The target was the histidine utilization protein HutD from Caballeronia.

Target sequence: MNVSVIRGADLVASPWKNGGGITREVAARADAWRVSIAEIDRPGPFSRFDGIDRVLVLLDGAGLTLGEHAVTRVFDTARFAGETPVEARLTDDPVRVFNVMTHRDAAHASVDCWRSPASRIVAAESVLLHCAQGSLDVRVGRTRFTLAKMDTLRIDAARGVDVDVDIQGDGVLLCASLDTRGQS

Starting binder sequence: MTIKEKAEKFAELKANPETTQEDAKEYLLQFPKDEQYLVLIEYMVMLVEARSKNPGSDAEKAIDYLYDRAEKYASSNDESSLWMLLSLIDP

In silico complex, binder last:
Amino acid sequence: MNVSVIRGADLVASPWKNGGGITREVAARADAWRVSIAEIDRPGPFSRFDGIDRVLVLLDGAGLTLGEHAVTRVFDTARFAGETPVEARLTDDPVRVFNVMTHRDAAHASVDCWRSPASRIVAAESVLLHCAQGSLDVRVGRTRFTLAKMDTLRIDAARGVDVDVDIQGDGVLLCASLDTRGQS
Amino acid sequence: MTIKEKAEKFAELKANPETTQEDAKEYLLQFPKDEQYLVLIEYMVMLVEARSKNPGSDAEKAIDYLYDRAEKYASSNDESSLWMLLSLIDP
Repeated sequence: MNVSVIRGADLVASPWKNGGGITREVAARADAWRVSIAEIDRPGPFSRFDGIDRVLVLLDGAGLTLGEHAVTRVFDTARFAGETPVEARLTDDPVRVFNVMTHRDAAHASVDCWRSPASRIVAAESVLLHCAQGSLDVRVGRTRFTLAKMDTLRIDAARGVDVDVDIQGDGVLLCASLDTRGQS
Repeated sequence: MTIKEKAEKFAELKANPETTQEDAKEYLLQFPKDEQYLVLIEYMVMLVEARSKNPGSDAEKAIDYLYDRAEKYASSNDESSLWMLLSLIDP
């Protein structure tokens, strides 16, 4: 089991080609999945990504629609195929979103919202514990971490190996669980 | 054509709002793999320089990150990794 801290302050902003936002990559596995935080500053179409499944969670802002998906409350979640043409329309102000992209044949992802305090068992090959609000003390097995907003713990383990996670403090954590396909 | 000229043509292609991700991928795939990433990184550098709100250090960090990701793509035998680079600049 390997646990690493990804500090929000170290994330690099990549501006979009259309000037309507930025992407900050949190973590990736090159042939399988990418997790990022996007800031969407104005409405516009999303790019088509053939063979990619997308999960998008509202982190901050008044909300948006993505085609038929209404994402209007913080932590509302949209799931859609990358082939689907979607246009983002903002309810009012710019938004921040948690974005999970998986190559459909290579990986699967689930995203859960954990409100502090909580105790959970995770068992995916890769788990990202993202501090979405506030600040949290997180215990992974016997090791403790302090996360500020935008910080992420990455836990890499063998799939199906149980890892105990406890969170304390005043905050909300997104748990992205990522597994490669075809391993069993 | 030079890498810069290939990147300038790629930029023209991407400026067309009707250009799909598949069109962009097909343009890059016509070149040898080592040239594909060089063309892409040259285009992305042009974009970062044009779009950065704080040109100096913010642009420099984004360019350094893009070079790091392009090197990882270039060492891969998997064409599906190209979408990861493109997804940094496409919503």

All structures and binding outcomes described here were predicted by computation, and none was measured.

The first candidate changed E to I at position 22, in helix 2 of the starting binder, which served as the initial working design. That binder had no reliable placement on the target, so no contacts could be assigned to its E22. Versus the working design, the candidate was predicted to bind about equally well and was not kept. Its placement remained uncertain, suggesting that removing this negative charge was not enough to settle an interface.

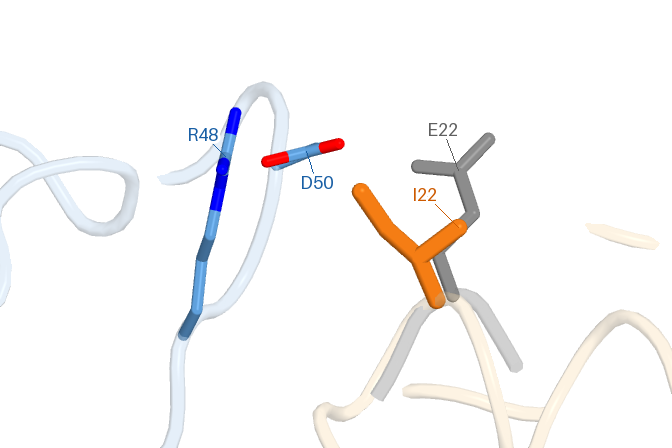
E to I at binder position 22 with target R48 and D50, showing the old side chain in gray, the new one in orange and target residues in blue. In every panel, a dashed line is a polar contact in that particular model; the text goes by what most predictions agree on, which may be fewer bonds.

The next edit was S to E at position 87, in helix 5, where the serine likewise had no assignable partner. Set against the working design, this variant was a weaker predicted binder and was discarded. It also lacked a dependable binding mode, so contacts could not explain the decline.

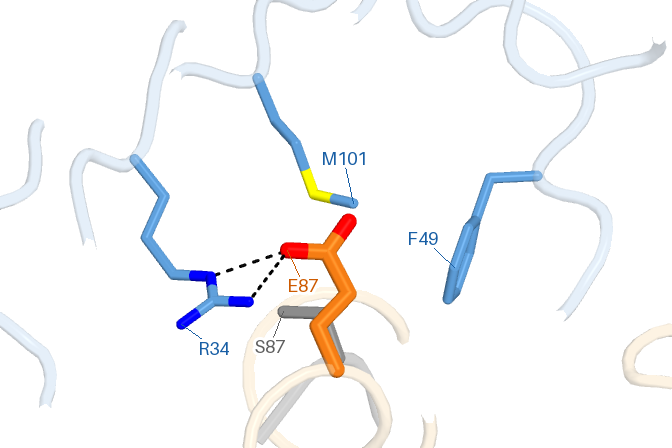
S to E at binder position 87, with target R34, F49 and M101.

In helix 3, Y to F at position 43 removed the hydroxyl from a tyrosine with no established contacts. The modelled complex was likely no different from that of the working design, which was retained. The binder's position stayed unresolved, leaving no sign that the hydroxyl mattered.

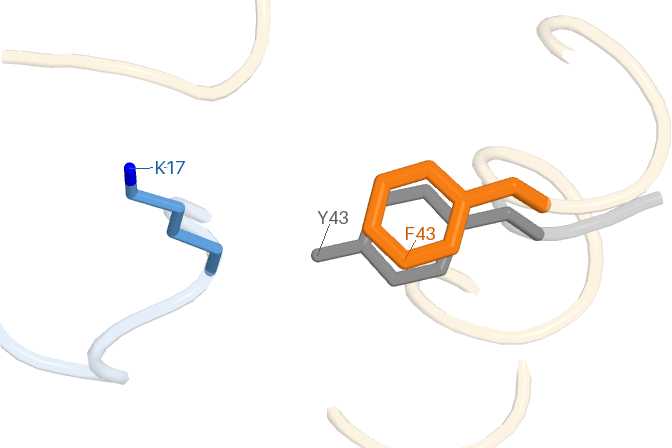
Y to F at binder position 43, with target K17.

Another candidate paired S to D at position 87 with P to V at position 91, the C-terminal residue; neither original residue had a known partner. Incorporating both was predicted to reduce affinity, and they were dropped. No credible placement emerged. Both acidic replacements at position 87 had accompanied a decline, although here the valine could have been responsible.

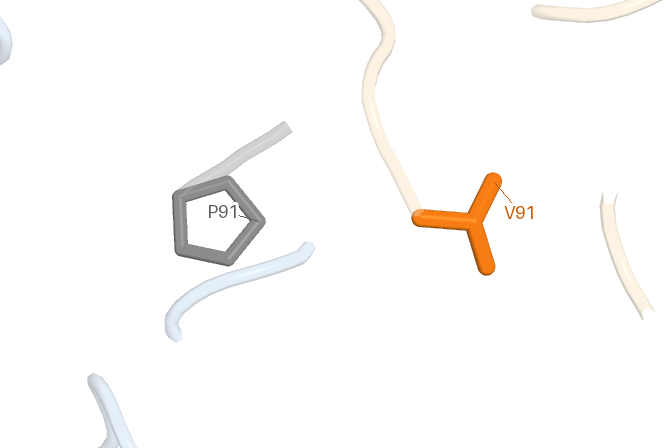
P to V at binder position 91, with the old binder laid onto the new pose and no target residue near enough to draw.

E to K at position 22 was then combined with I to V at position 89, in helix 5, again at sites without defined contacts. Versus the working design, the pair was predicted to bind better, and this candidate became the working design. A defined binding mode appeared, in which binder K22 grazed target D50 and binder V89 formed a main-chain hydrogen bond with the backbone of target K17. Replacing an acid near D50 may have eased repulsion, and the smaller valine may have helped the backbones meet, but the effects were not separated.

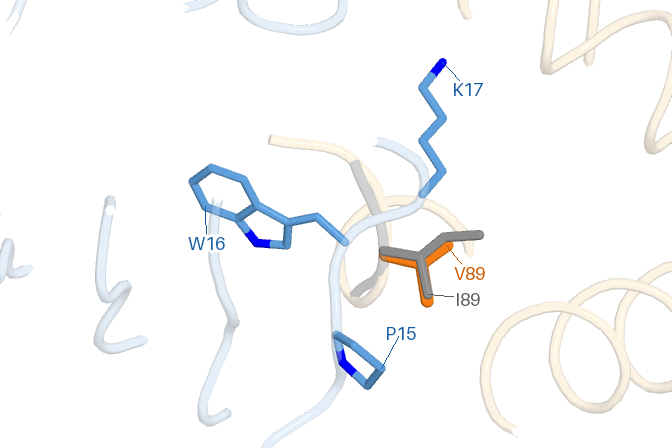
I to V at binder position 89, with target P15, W16 and K17.

V to A at position 89 shortened the residue whose backbone bonded to target K17. This variant was predicted to be roughly equivalent to the working design and was not adopted. The bond persisted, as expected of an interaction that uses no side-chain atoms. Binder W83 and D90 gained hydrogen bonds to target H103 and S47, respectively, while binder Y65 and S87 lost packing against target E25 and M101.

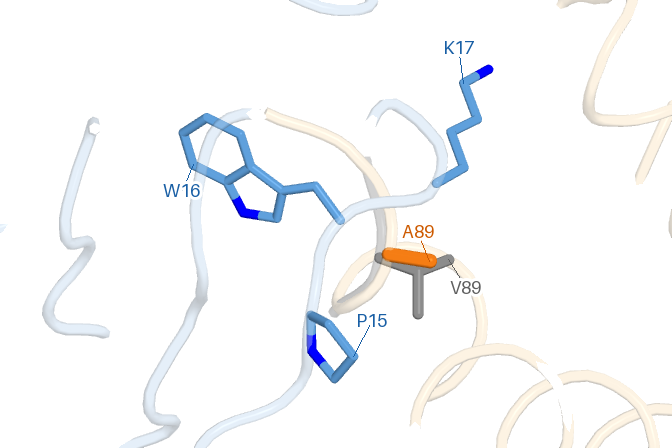
V to A at binder position 89, with target P15, W16 and K17.

A further candidate carried Y to F at position 73, in helix 4, and V to M at position 89. The tyrosine had rested on target A30, and the valine had bonded to target K17. The computed complex was likely about as tight as before, so the working design stood. Binder F73 made no lasting contact, whereas M89 preserved the backbone bond, and binder K14 and P91 gained packing on target K17. Position 89 thus appeared to tolerate side chains of quite different lengths.

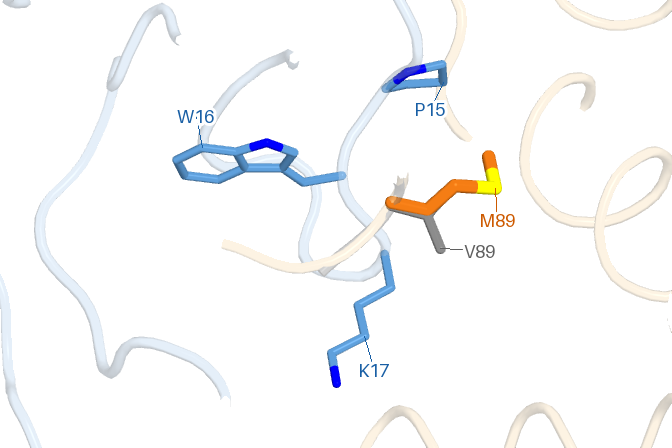
V to M at binder position 89, with target P15, W16 and K17.

Y to Q at position 65, in helix 4, was tested with S to T at position 81, in helix 5. The tyrosine had packed against target V12 and E25 and hydrogen-bonded to E25, while the serine only brushed target A30. Incorporating these edits was expected to lower affinity, and neither was kept. The binder no longer had a reliable placement. Loss of the aromatic ring was a plausible cause, though a contribution from the branched threonine could not be excluded.

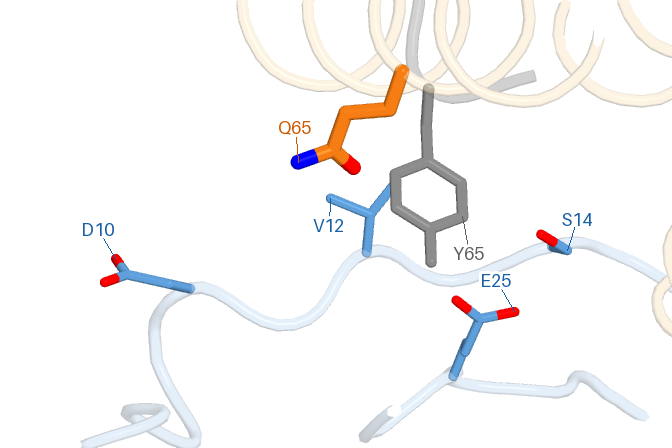
Y to Q at binder position 65, with target D10, V12, S14 and E25.

K to Q at position 22 removed the positive charge from a residue that lightly touched target D50. Versus the working design, it was predicted to bind about equally well, and lysine was retained. Glutamine made the same marginal contact, suggesting that a positive charge was not required here.

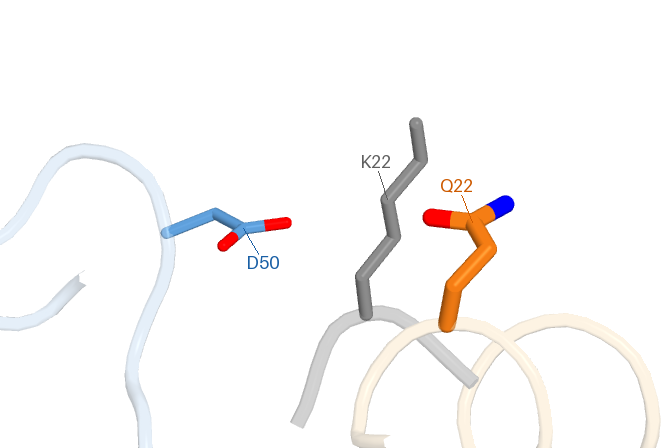
K to Q at binder position 22, with target D50.

The next candidate combined K to E at position 22, R to K at position 69, M to K at position 84 and L to A at position 85. Binder K22 had skimmed target D50, and R69, in helix 4, had formed a salt bridge with target E25. In helix 5, binder M84 had packed against target W33 and R34, while L85 had no steady partner. Set against the working design, this variant was a far weaker predicted binder and was rejected. Its binding mode became uncertain. An acid near target D50, a disturbed salt bridge, a positive charge beside target R34 or poorer packing within the binder could each have contributed.

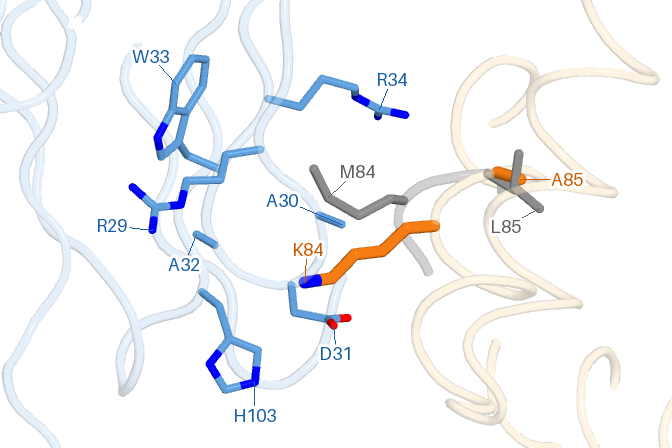
M to K at binder position 84 and L to A at position 85, with target R29, A30, D31, A32, W33, R34 and H103.

M to I at position 84 altered, on its own, the residue lying against target W33 and R34. The modelled complex was likely tighter than with the working design, and the edit was carried forward. Isoleucine packed against target A28, A30 and R34, so a compact, branched hydrophobic group seemed to suit this shallow patch of alanines and arginine. Elsewhere, binder K53 gained a salt bridge with target D41 and binder K14 engaged target K17, although binder Y73 and L88 lost packing on target A30 and R34, respectively.

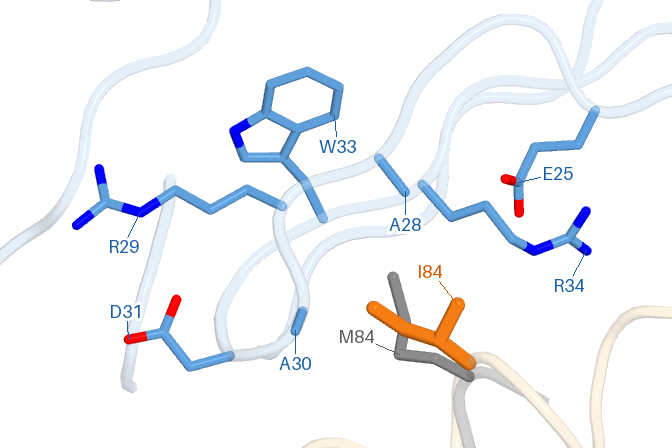
M to I at binder position 84, with target E25, A28, R29, A30, D31, W33 and R34.

K to I at position 25, S to E at position 57, S to A at position 75 and S to G at position 81 were introduced together. Of the original residues, only binder S81 had a steady contact, with target A30. Incorporating the set was predicted to boost affinity, and all four edits entered the working design. Binder G81 only grazed target A30 and the other new residues made no stable contacts, but binder Y73 and S80 now packed on that alanine. Some packing on target K17 and E25 was lost. Glycine may have let the A30 loop sit closer, though no single edit could be credited.

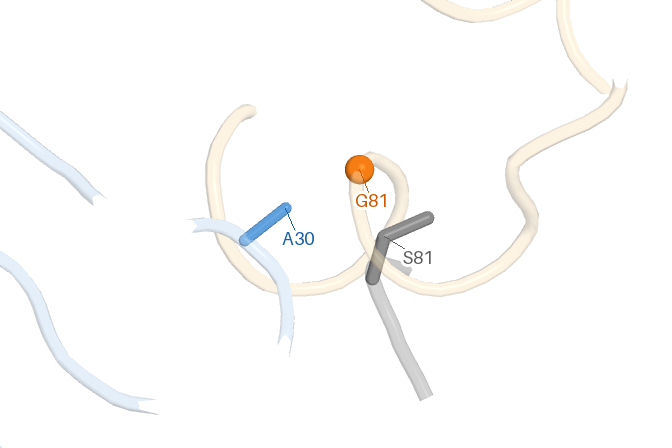
S to G at binder position 81, with target A30.

S to V at position 80 enlarged a helix 5 residue that rested on target A30. Versus the working design, it was predicted to bind worse and was discarded. Valine touched both target A30 and D31, but binder W83 lost its packing on target W33, and binder K22 left target D50. The added bulk may have shifted the helix, outweighing new contacts made by binder L88, D90 and P91.

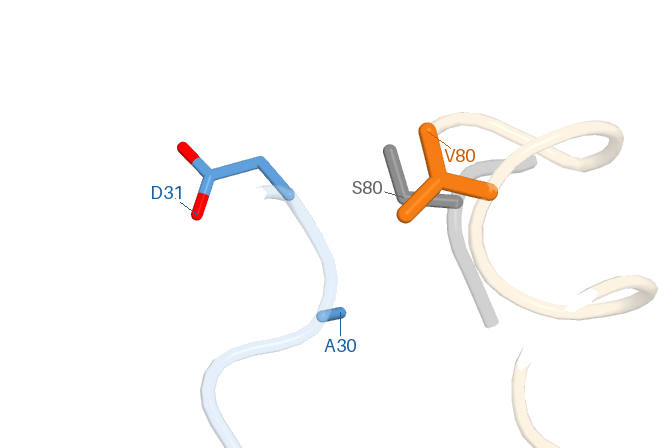
S to V at binder position 80, with target A30 and D31.

S to F at position 87 replaced a serine that now lay against target R34. This variant was a weaker predicted binder than the working design and was not kept. The ring reached target R34, F49 and M101, yet binder Q21 lost its backbone bond to target R48, binder K22 its contact with target D50, and binder K53 its salt bridge to target D41. The ring may have wedged the surfaces apart. Together with the acidic variants, this suggested that the site preferred a small, neutral residue.

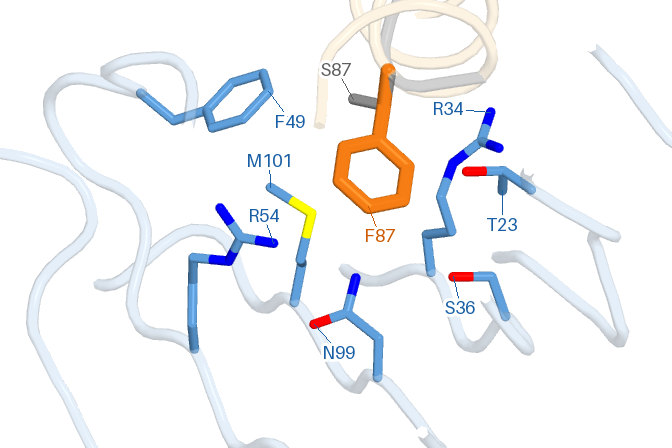
S to F at binder position 87, with target T23, R34, S36, F49, R54, N99 and M101.

K to Y at position 14, in helix 1, replaced a lysine that sat close to the like-charged target K17. The computed complex was likely tighter than with the working design, and the edit was adopted. Tyrosine packed against target K17 and made a backbone hydrogen bond to it, probably exchanging repulsion for contact between a ring and the lysine's aliphatic chain. Binder D90 traded its salt bridge with target K17 for a hydrogen bond to target S47, and binder Y65 lost its hydrogen bond to target E25.

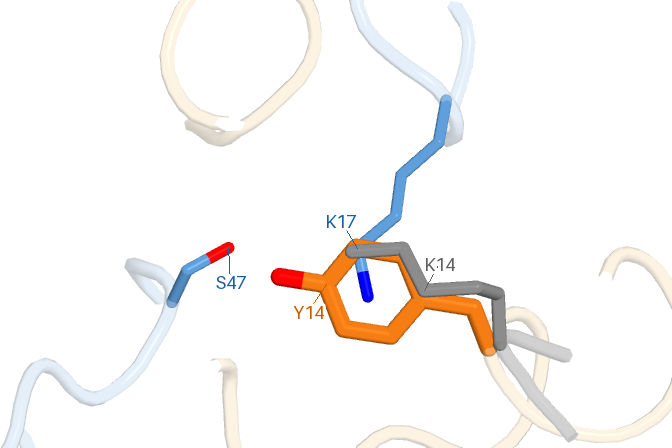
K to Y at binder position 14, with target K17 and S47.

L to I at position 66 changed a helix 4 residue with no persistent target contact. Incorporating it was predicted to raise affinity, and it joined the working design. Isoleucine also stayed off the target, but the neighbouring binder Y65 regained its hydrogen bond to target E25, and binder D90 gained a backbone hydrogen bond to target W16. The effect was presumably indirect, through altered packing within the binder.

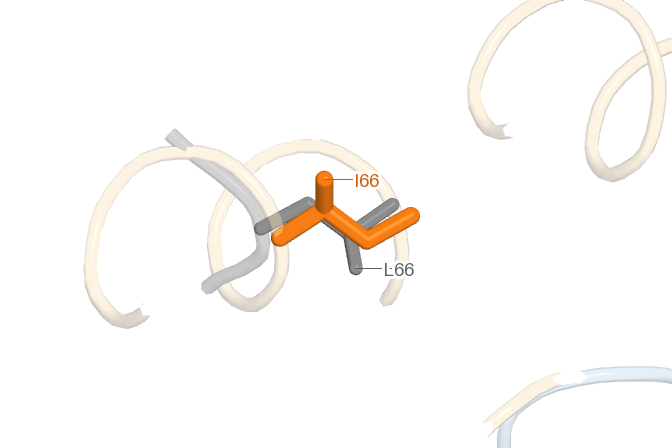
L to I at binder position 66, with no target residue near enough to draw.

I to F at position 84 put a ring in place of the side chain contacting target A28, A30 and R34. Versus the working design, it was predicted to bind worse and was rejected. Phenylalanine left A28 and A30 and lay against target A32, W33, R34 and H103. Despite added contacts from binder Y65 and S87, binder W83 lost its hydrogen bond to the target A30 backbone, and binder T20 separated from target D50. The ring may have crowded the surface used by W83.

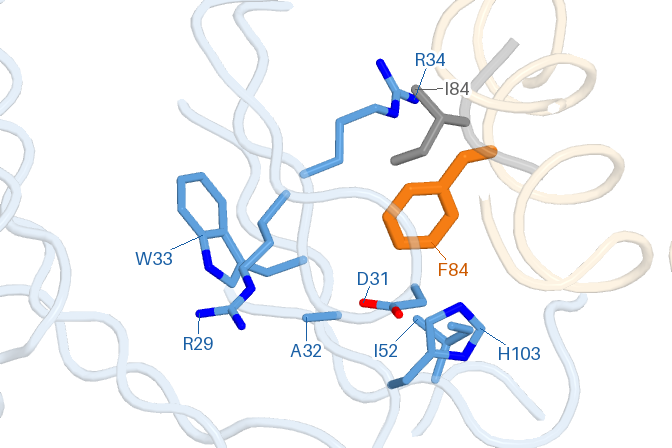
I to F at binder position 84, with target R29, D31, A32, W33, R34, I52 and H103.

The best design overall was therefore the one that gained isoleucine at position 66, carrying Y14, K22, I25, E57, I66, A75, G81, I84 and V89 as its differences from the start. It was predicted to bind far better than the starting binder, through a confidently modelled interface.

Final binder sequence: MTIKEKAEKFAELYANPETTQKDAIEYLLQFPKDEQYLVLIEYMVMLVEARSKNPGEDAEKAIDYIYDRAEKYAASNDESGLWILLSLVDP

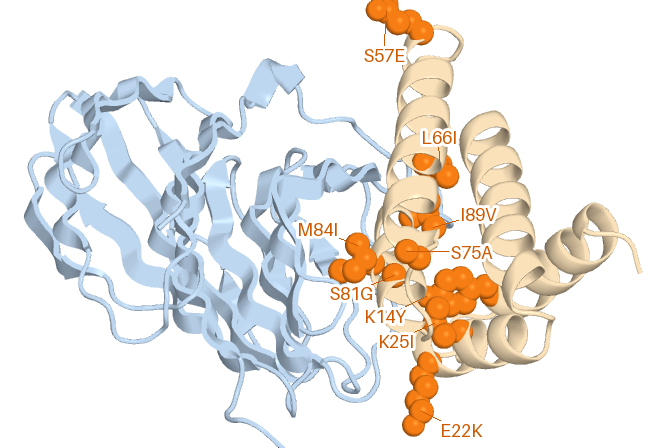
The whole final complex, with the target in pale blue, the binder in pale orange and side chains that differ from the start as orange spheres.

The predictions favored an interface centred on binder helix 5. Its W83, which was never varied, packed against target W33, R34, I52, M101 and H103 and hydrogen-bonded to H103 and the A30 backbone. Around it, the models preferred a compact, branched hydrophobic residue at position 84 and small serines at positions 80 and 87. In helix 4, they supported keeping Y65 and R69, both engaging target E25, although neither was tested alone, with isoleucine behind them at position 66.

The target loop around K17 was best met by an uncharged aromatic residue at binder position 14, supported by binder L47, V48 and R51 and by a backbone bond from position 89, where valine, alanine or methionine served. Binder E18, T20, Q21 and K22 covered target R48 to D50, with lysine or glutamine acceptable at position 22, while binder D90 and P91 bonded to target S47. The predictions argued against lysine beside target K17, acids at position 87 and, less certainly, an acid at position 22. They also disfavored extra bulk at positions 80, 84 and 87, where local gains in contact came with losses elsewhere in the interface.